The target is a nucleotidyltransferase family protein.

Target sequence: MDHQAATSALLQQDALRLRCLQAALSLGLHDWYLGAGFLRNLIWDALHQYPKPTPLNDVDLVYFDNTDLNRSTEQRYVQQLSALVPQVQWEVKNQARMHLFHQHAPYQNCADGISRWVEVPTCVGVRLDHSGHFDFYSSFGLAENWSLSLRINPLYPRPQLFRQRIKDKGWLELWPLLQVVVPG

Starting minibinder sequence: SEQIERDYRRLARIIREGDREAARALIAQILGRPYDVDPDERADIVDEILSEEQYQIYLRLAREFGYRF

A model of the two together, with the target as the first chain:
């Protein structure tokens, strides 16, 4: 299976997600993705053969701009995105400032930040390029998302947070076909 | 959690008083301190409890400490 083509086909049939991508593109950011649950949940819905996608709770926009680390800039983007697509709750985070409070070296781009997220299937993102085509990032490959495997990030394992997130978000109830994998 | 809030309220007071050496020392201590929560949860709590004014002061001090952006 060509997983990029399969994921593109799902996105092309999801009007709300397309509007989110178009709104994010309109911000004119250089390095950005809609990440985490944006793709992860859509693929899991398809694998469960749900006739409608599960609701988007949050849409996570990550971007990288080391010339402007202001939180007010992130809030302006939230306001702009909310005006364009009020149906979702926007979260906006500049990856260039994460190391200020997190215990790691500065990220060099959005992909750097995405690769550190808690679960393998969460380490994904999509944007529209300047030609309007989907541009995917996947730290471990989209095959992981299409496998029903829910693996902990093996490079930055956080077992307690991993278990807590699965429980708190109710993922096994929403997507009962998922198979949880934790090393060790 | 309560320890994270106490630490960052103390940092906020030191910043208001303008004691740059004390702020630098406390930031280094906070970044190296184990808390009862996951480091990502700690970071989210800190980002939430700092006012925008406090964040701007913290950002300027972090640049003086040589943080790359």
């Amino acid at each position: 299976m060509d997983h990029q083509a399969a994921t593109s086909a799902l996105l092309q049939q999801d009007a709300l997600r397309l509007r989110c991508l178009q709104a994010a593109l309109s911000l004119g950011l250089h390095d950005w993705y809609l990440g985490a649950g944006f793709l992860r949940n859509l693929i899991w819905d398809a694998l469960h053969q749900y006739p409608k996608p599960t609701p988007l709770n949050d849409v996570d926009l990550v971007y990288f701009d080391n010339t402007d680390l202001n939180r007010s800039t992130e809030q302006r983007y939230v306001q702009q995105l909310s005006a364009l697509v009020p149906q979702v709750q926007w979260e906006v985070k500049n990856q260039a400032r994460m190391h200020l409070f997190h215990q790691h070296a500065p990220y060099q781009n959005c992909a750097d930040g995405i690769s550190r997220w808690v679960e393998v299937p969460t380490c994904v993102g999509v944007r529209l390029d300047h030609s309007g085509h989907f541009d995917f990032y996947s730290s471990f490959g989209l095959a992981e998302n299409w496998s029903l495997s829910l693996r902990i990030n093996p490079l930055y394992p956080r077992p307690q947070l991993f278990r807590q997130r699965i429980k708190d978000k109710g993922w096994l109830e929403l997507w009962p076909l998922l198979q949880v994998v934790v090393p060790g | 959690s309560e320890q994270i809030e106490r630490d960052y309220r103390r940092l906020a007071r030191i910043i208001r008083e303008g004691d740059r050496e004390a702020a630098r020392a406390l930031i280094a201590q906070i970044l190296g301190r184990p808390y009862d929560v996951d480091p990502d949860e700690r970071a989210d709590i800190v980002d939430e409890i700092l006012s925008e004014e406090q964040y701007q002061i913290y950002l300027r001090l972090a640049r003086e400490f040589g943080y790359r952006f």

All structures and binding effects described here come from computation, not measurement.

## Mutant 1

Let's talk about p.Tyr8Leu, p.Arg42Ala and p.Gln56Ser. They leave predicted binding about unchanged, so the starting design remains the baseline. Binder Ala42 still rests against target Phe101 but gives up arginine's hydrogen bond to its backbone, and binder Ser56 loses the bond to target Asn70. Meanwhile, binder Leu8, Ile4, Ile30 and Tyr35 gather around target Phe101, which may offset the losses.

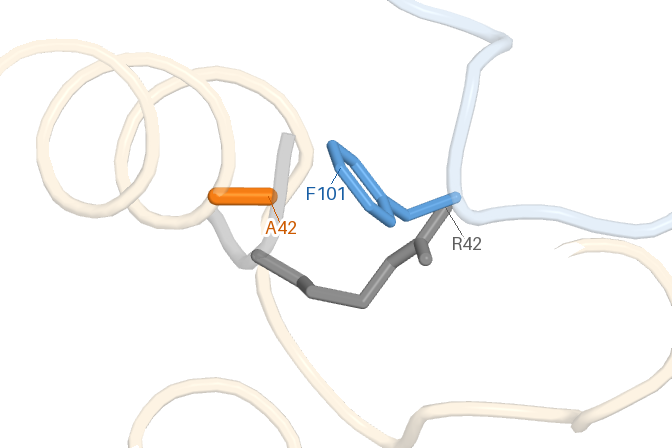
The p.Arg42Ala replacement beside target Phe101, with the old side chain gray, the new one orange and the target blue. Dashes in these pictures mark polar contacts in a single prediction; the description keeps to bonds found in a majority of the models.

## Mutant 2

Here is the call for p.Asp38Val with p.Arg68Val: predicted binding is down. In the baseline, binder Asp38 lies against target Leu161, and the backbone of binder Arg68 hydrogen-bonds to target His99. The mutant cannot be placed reliably on the target, so we cannot tell which loop replacement does the damage.

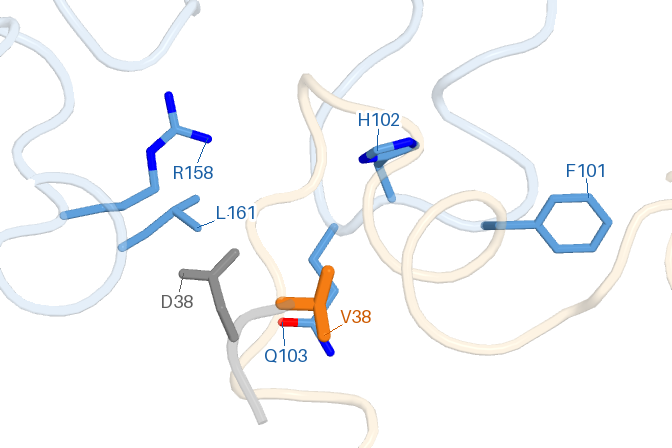
The p.Asp38Val replacement on the baseline pose, near target Phe101, Arg158 and Leu161.

## Mutant 3

The mutant carrying p.Gly32Glu, p.Asp38Ile and p.Asp40Val is predicted to bind worse. Binder Gly32 and Asp40 only graze target Gln103 and His102, respectively, in the baseline. Isoleucine at binder position 38 might seem a natural partner for target Leu161, but no dependable pose emerges to support that idea.

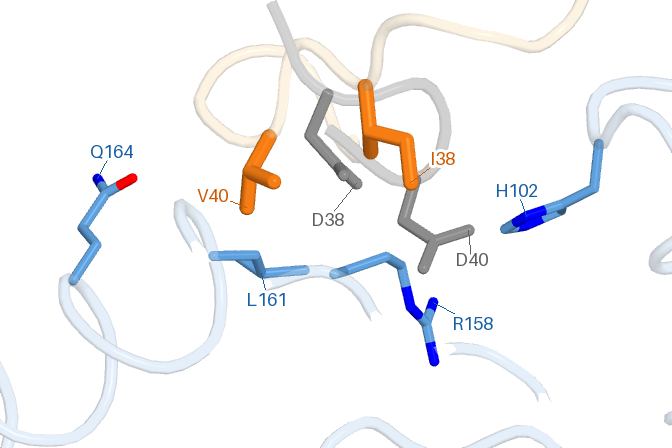
The p.Asp38Ile and p.Asp40Val replacements on the baseline pose, near target His102 and Leu161.

## Mutant 4

The computed effect of p.Asp40Asn, p.Asp47Glu and p.Phe69Thr on binding is negative. In the baseline, binder Asp47 forms salt bridges with target Arg71, Lys93 and Arg97, while binder Phe69 covers target Leu69, His99 and Leu100. A longer acid may fit poorly, and threonine offers less nonpolar surface, but the mutant's pose is too uncertain to confirm either explanation.

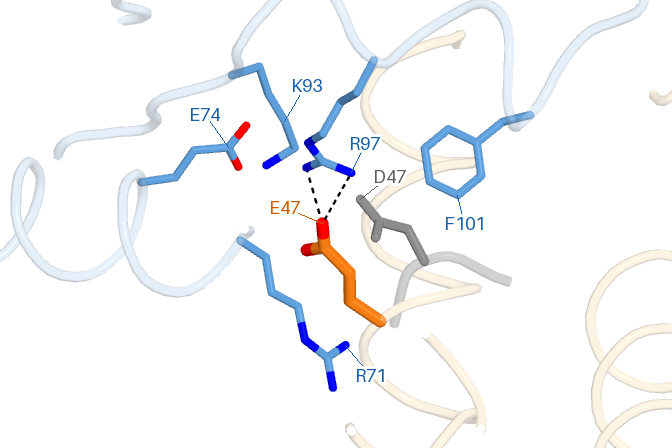
The p.Asp47Glu replacement among target Arg71, Glu74, Lys93 and Arg97.

## Mutant 5

If the binder receives p.Asp38Ile and p.Glu52Gln, it is expected to bind far less strongly. Neutral glutamine cannot keep the salt bridge from binder Glu52 to target Arg71. Removing two acids may be costly against this arginine-rich surface, though there is no trustworthy pose to check.

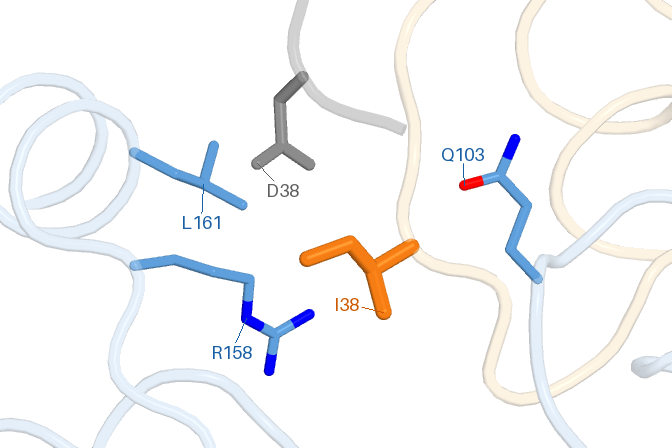
The p.Asp38Ile replacement on the baseline pose, near target Gln103, Arg158 and Leu161.

## Mutant 6

With p.Arg33Ala, the modelled complex stays about as strong as before, and we keep the baseline. Either residue in this binder loop merely brushes target Gln103, suggesting that the long side chain contributes little. New contacts from binder Tyr8 and Leu31 to target Leu100 bring no clear benefit.

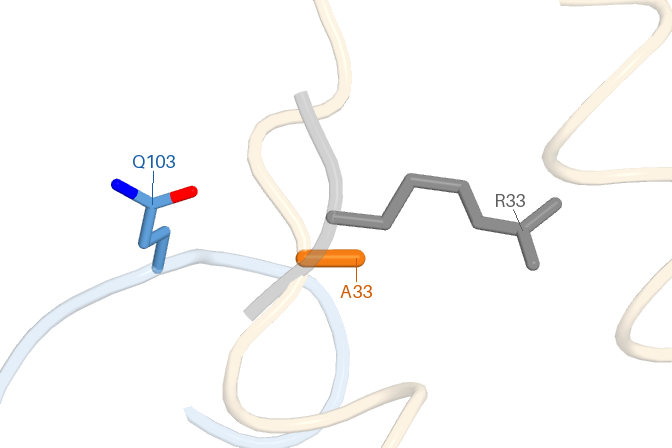
The p.Arg33Ala replacement beside target Gln103.

## Mutant 7

Let's talk about p.Asp40Arg. It helps predicted binding and becomes the baseline. In the binder's third helix, Asp40 hardly reaches target His102, whereas arginine forms a salt bridge with target Asp60 and lies against target Trp117. Its length and positive charge apparently gain enough to outweigh the nearby like charges of the target's own Arg40 and Arg165.

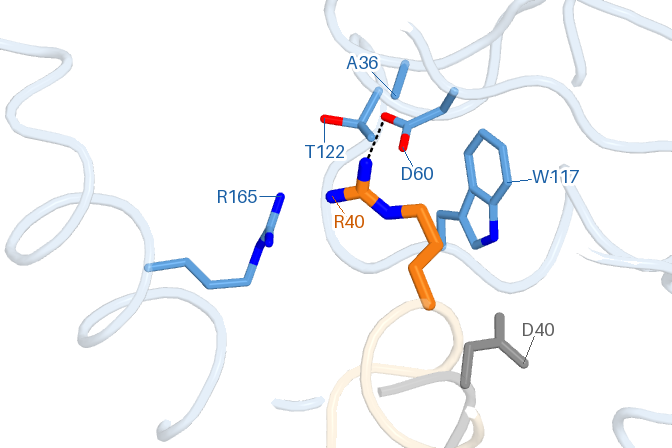
The p.Asp40Arg replacement with target Asp60, Trp117 and Arg165.

## Mutant 8

Here is the call for p.Arg40Asn with p.Glu52Asp: computed binding is down. Binder Asn40 touches target Lys93 and hydrogen-bonds to target Gln95, abandoning target Asp60 and Trp117. Binder Asp38 also loses the salt bridge it makes to target Arg165 in the baseline. Since binder Asp52 still pairs with target Arg71, position 40 is the likelier cause, although it is not tested alone.

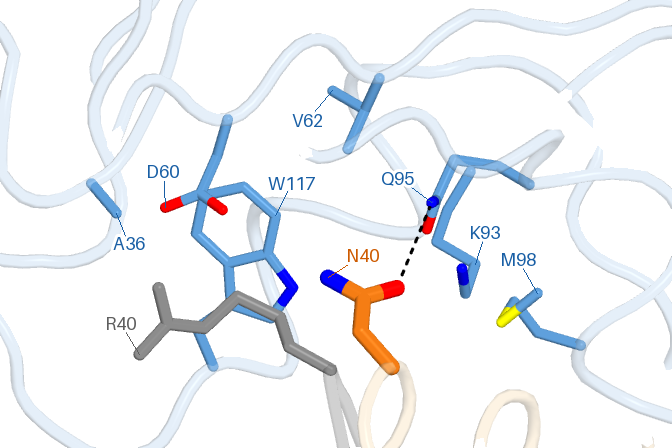
The p.Arg40Asn replacement with target Asp60, Lys93, Gln95 and Trp117.

## Mutant 9

The mutant combining p.Arg33Leu, p.Asp36Tyr and p.Leu59Arg is predicted to bind far worse. Binder loop residues 33 and 36 make only glancing contacts in the baseline. Binder Leu59 sits against target Leu100 in the starting design, so arginine may bring a charge into a nonpolar patch. Without a reliable pose, this remains a guess.

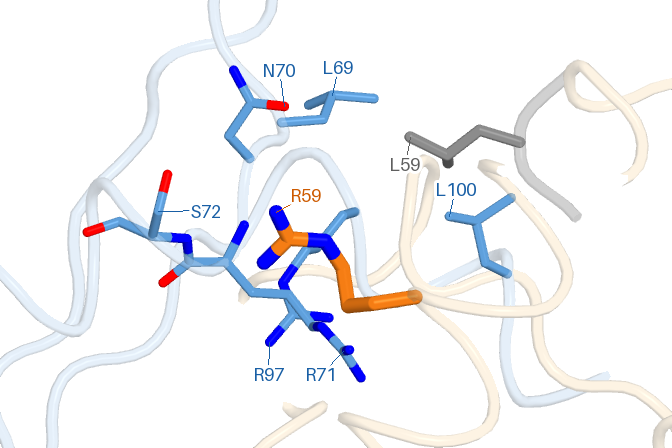
The p.Leu59Arg replacement on the baseline pose, near target Leu69, Arg71, Arg97 and Leu100.

## Mutant 10

The predicted effect of p.Ile27Val and p.Gly32Arg on binding is positive, and both enter the baseline. Their own contacts do not explain why: in the binder's second helix, position 27 still has no lasting target contact and position 32 still skims target Gln103. The benefit may be indirect, as the backbones of binder Leu31 and Arg33 gain hydrogen bonds to target Gln103, and binder Asp36 pairs with target Arg158.

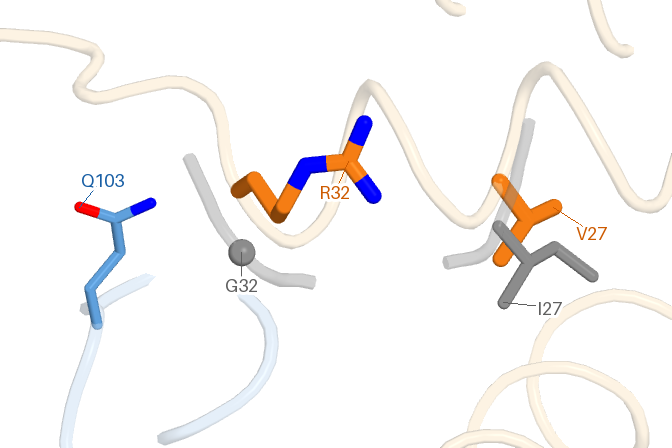
The p.Gly32Arg and p.Ile27Val replacements with target Gln103.

## Mutant 11

If we introduce p.Asp38Thr, p.Ala43Glu and p.Tyr55Val, the binder is expected to hold the target much less strongly. In the baseline, binder Asp38 pairs with target Arg165, binder Ala43 nestles against target Lys93, Met98 and Phe101, and binder Tyr55 leans on target Arg71. The mutant has no convincing pose. A lost charge, crowding at position 43 and a missing ring could each contribute.

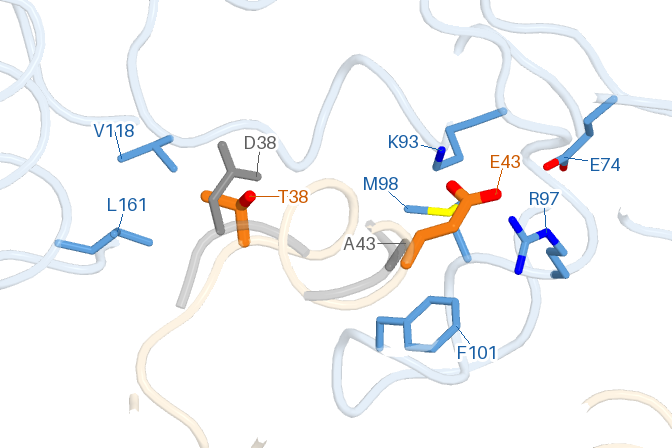
The p.Ala43Glu and p.Asp38Thr replacements on the baseline pose, near target Lys93, Met98, Phe101 and Leu161.

## Mutant 12

Owing to p.Asp47Asn, the modelled complex weakens. Binder Asn47 hydrogen-bonds to target Arg71 but cannot form aspartate's salt bridges with target Arg71, Lys93 and Arg97. Because this single replacement nearly preserves size, it suggests that negative charge matters here, even with target Glu74 close by.

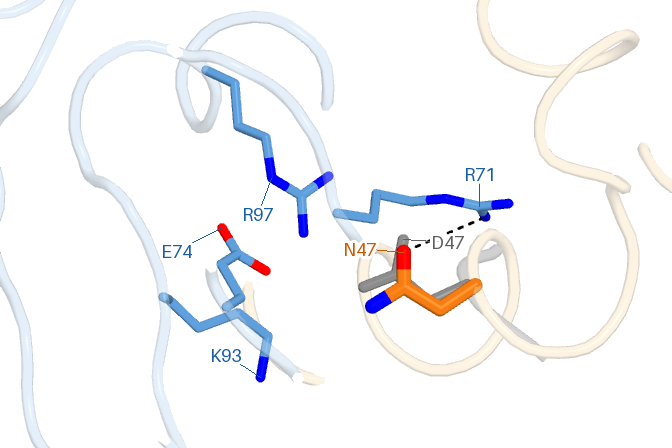
The p.Asp47Asn replacement among target Arg71, Glu74, Lys93 and Arg97.

## Mutant 13

Let's talk about p.Pro34Tyr, p.Val37Ile and p.Asp38Tyr. Together they hurt predicted binding badly. Binder Tyr38 trades the salt bridge with target Arg165 for packing against target Trp117, Val118, Arg158 and Leu161. Binder Ile37 loses the backbone hydrogen bond to target Arg158, and binder Tyr34 finds no stable partner. The binder also shifts, losing its backbone bonds to target Gln103, so the added bulk may come at the expense of the loop's fit.

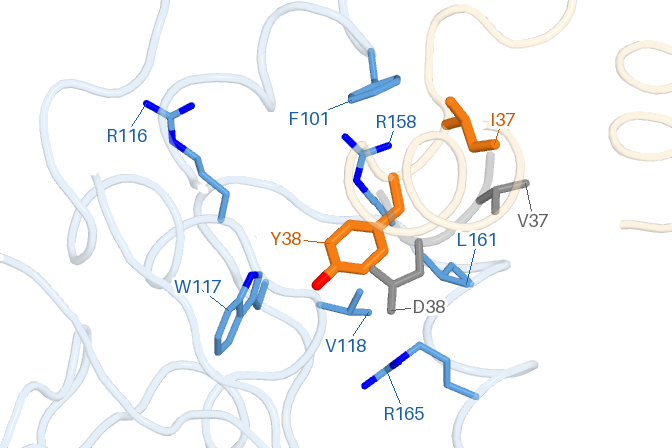
The p.Asp38Tyr and p.Val37Ile replacements with target Trp117, Val118, Arg158, Leu161 and Arg165.

## Mutant 14

Here is the call for p.Ala43Val with p.Asp47Glu: predicted binding is sharply down. Binder Val43 keeps alanine's neighbours, while binder Glu47 retains the salt bridge to target Arg97 but loses those to target Arg71 and Lys93. Keeping the charge is apparently not enough. This face of the third helix may have little room for larger side chains, though we cannot separate the two replacements.

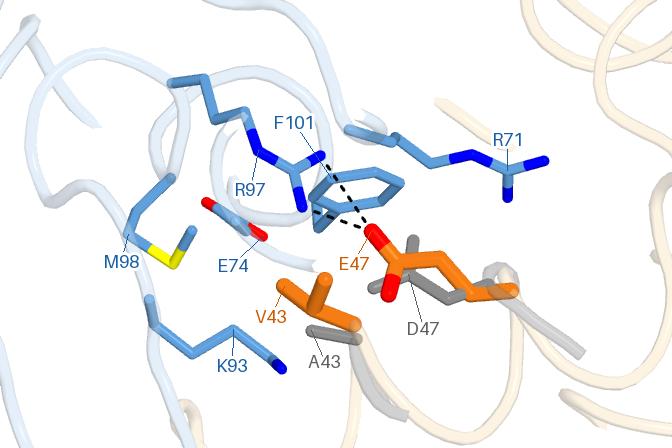
The p.Asp47Glu and p.Ala43Val replacements with target Arg71, Lys93, Arg97 and Phe101.

## Mutant 15

The mutant with p.Val37Leu, p.Arg42His and p.Glu52Asp is predicted to bind better, and becomes the baseline. Binder Leu37 keeps the backbone bond to target Arg158, binder His42 still touches and hydrogen-bonds to target Phe101, and binder Asp52 still pairs with target Arg71. Some hydrogen bonds disappear, including those to target Leu100 and Asn70, so the contacts leave the gain unexplained.

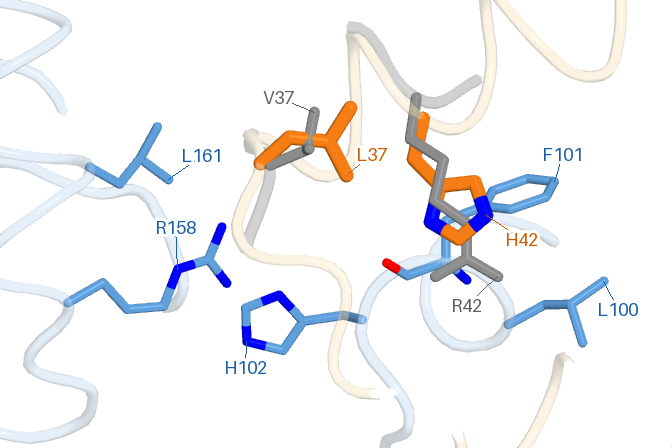
The p.Arg42His and p.Val37Leu replacements with target Leu100, Phe101 and Arg158.

## Mutant 16

The computed effect of p.Asp52Glu and p.Tyr55Trp on binding is positive, and both join the baseline. In the binder's fourth helix, the restored Glu52 exchanges a salt bridge for packing against target Asn70 and Arg71 and hydrogen bonds to the backbone of target Arg71 and Ser72.

Binder Trp55 gives up tyrosine's hydrogen bond to target Arg97, but spreads across target Arg71, Arg97 and Phe101 and bonds to the backbone of target Leu69. A broad ring with an NH donor plausibly suits this site, although either replacement could supply the gain.

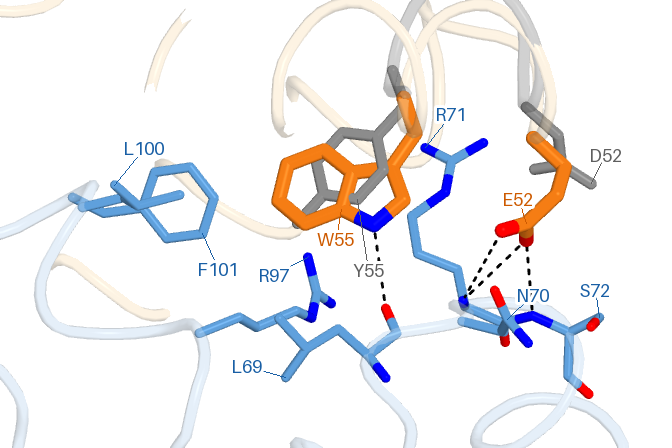
The p.Tyr55Trp and p.Asp52Glu replacements with target Leu69, Arg71, Ser72, Arg97 and Phe101.

## Mutant 17

If the binder receives p.Trp55Phe, it is expected to bind about as strongly, so the baseline keeps tryptophan. Binder Phe55 lacks the hydrogen bond to target Leu69 and meets target Leu100 instead of Phe101, but still lies against target Arg71 and Arg97. Aromatic packing may therefore matter more here than that bond.

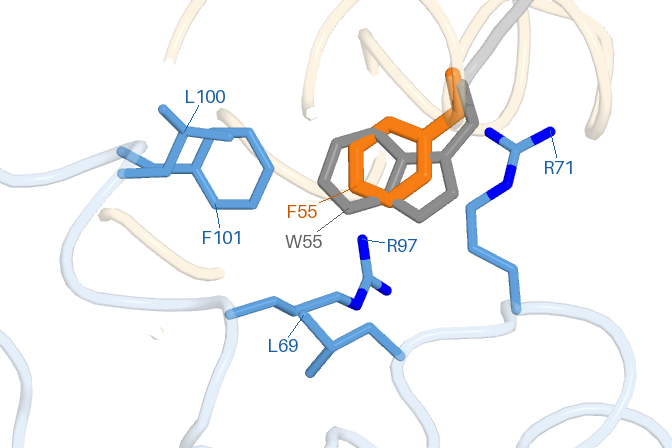
The p.Trp55Phe replacement with target Leu69, Arg71, Arg97, Leu100 and Phe101.

## What the predictions favor

The best design is mutant 16, predicted to bind far better than the start. It carries p.Ile27Val, p.Gly32Arg, p.Val37Leu, p.Asp40Arg, p.Arg42His and p.Tyr55Trp.

Final sequence: SEQIERDYRRLARIIREGDREAARALVAQILRRPYDLDPREHADIVDEILSEEQWQIYLRLAREFGYRF

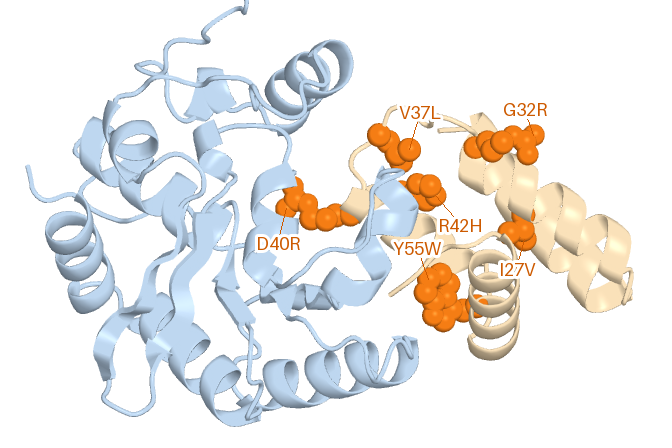
The final complex, with the target pale blue, the binder pale orange and side chains that differ from the start as orange spheres.

On the binder's third helix, the predictions favor a long, positive side chain at position 40, reaching target Asp60 and Trp117, and a short acid at 47, facing target Arg71 and Arg97. Single replacements support both. They also point to an aromatic ring at binder position 55, where tryptophan and phenylalanine serve about equally.

Less directly, they favor a small residue at binder position 43 beside target Phe101, an acid at 52 near target Arg71, and aspartates at 36 and 38 for target Arg158 and Arg165. Nonpolar binder residues at 59, 67 and 69 cover the patch around target Leu69 and Leu100, while the binder backbone from 31 to 37 bonds to target Gln103 and Arg158.

The predictions argue against neutralizing or lengthening binder Asp47, enlarging Ala43, charging Leu59 or replacing Asp38. Apart from neutralizing Asp47, each of these appears only alongside other replacements, so treat them as cautions.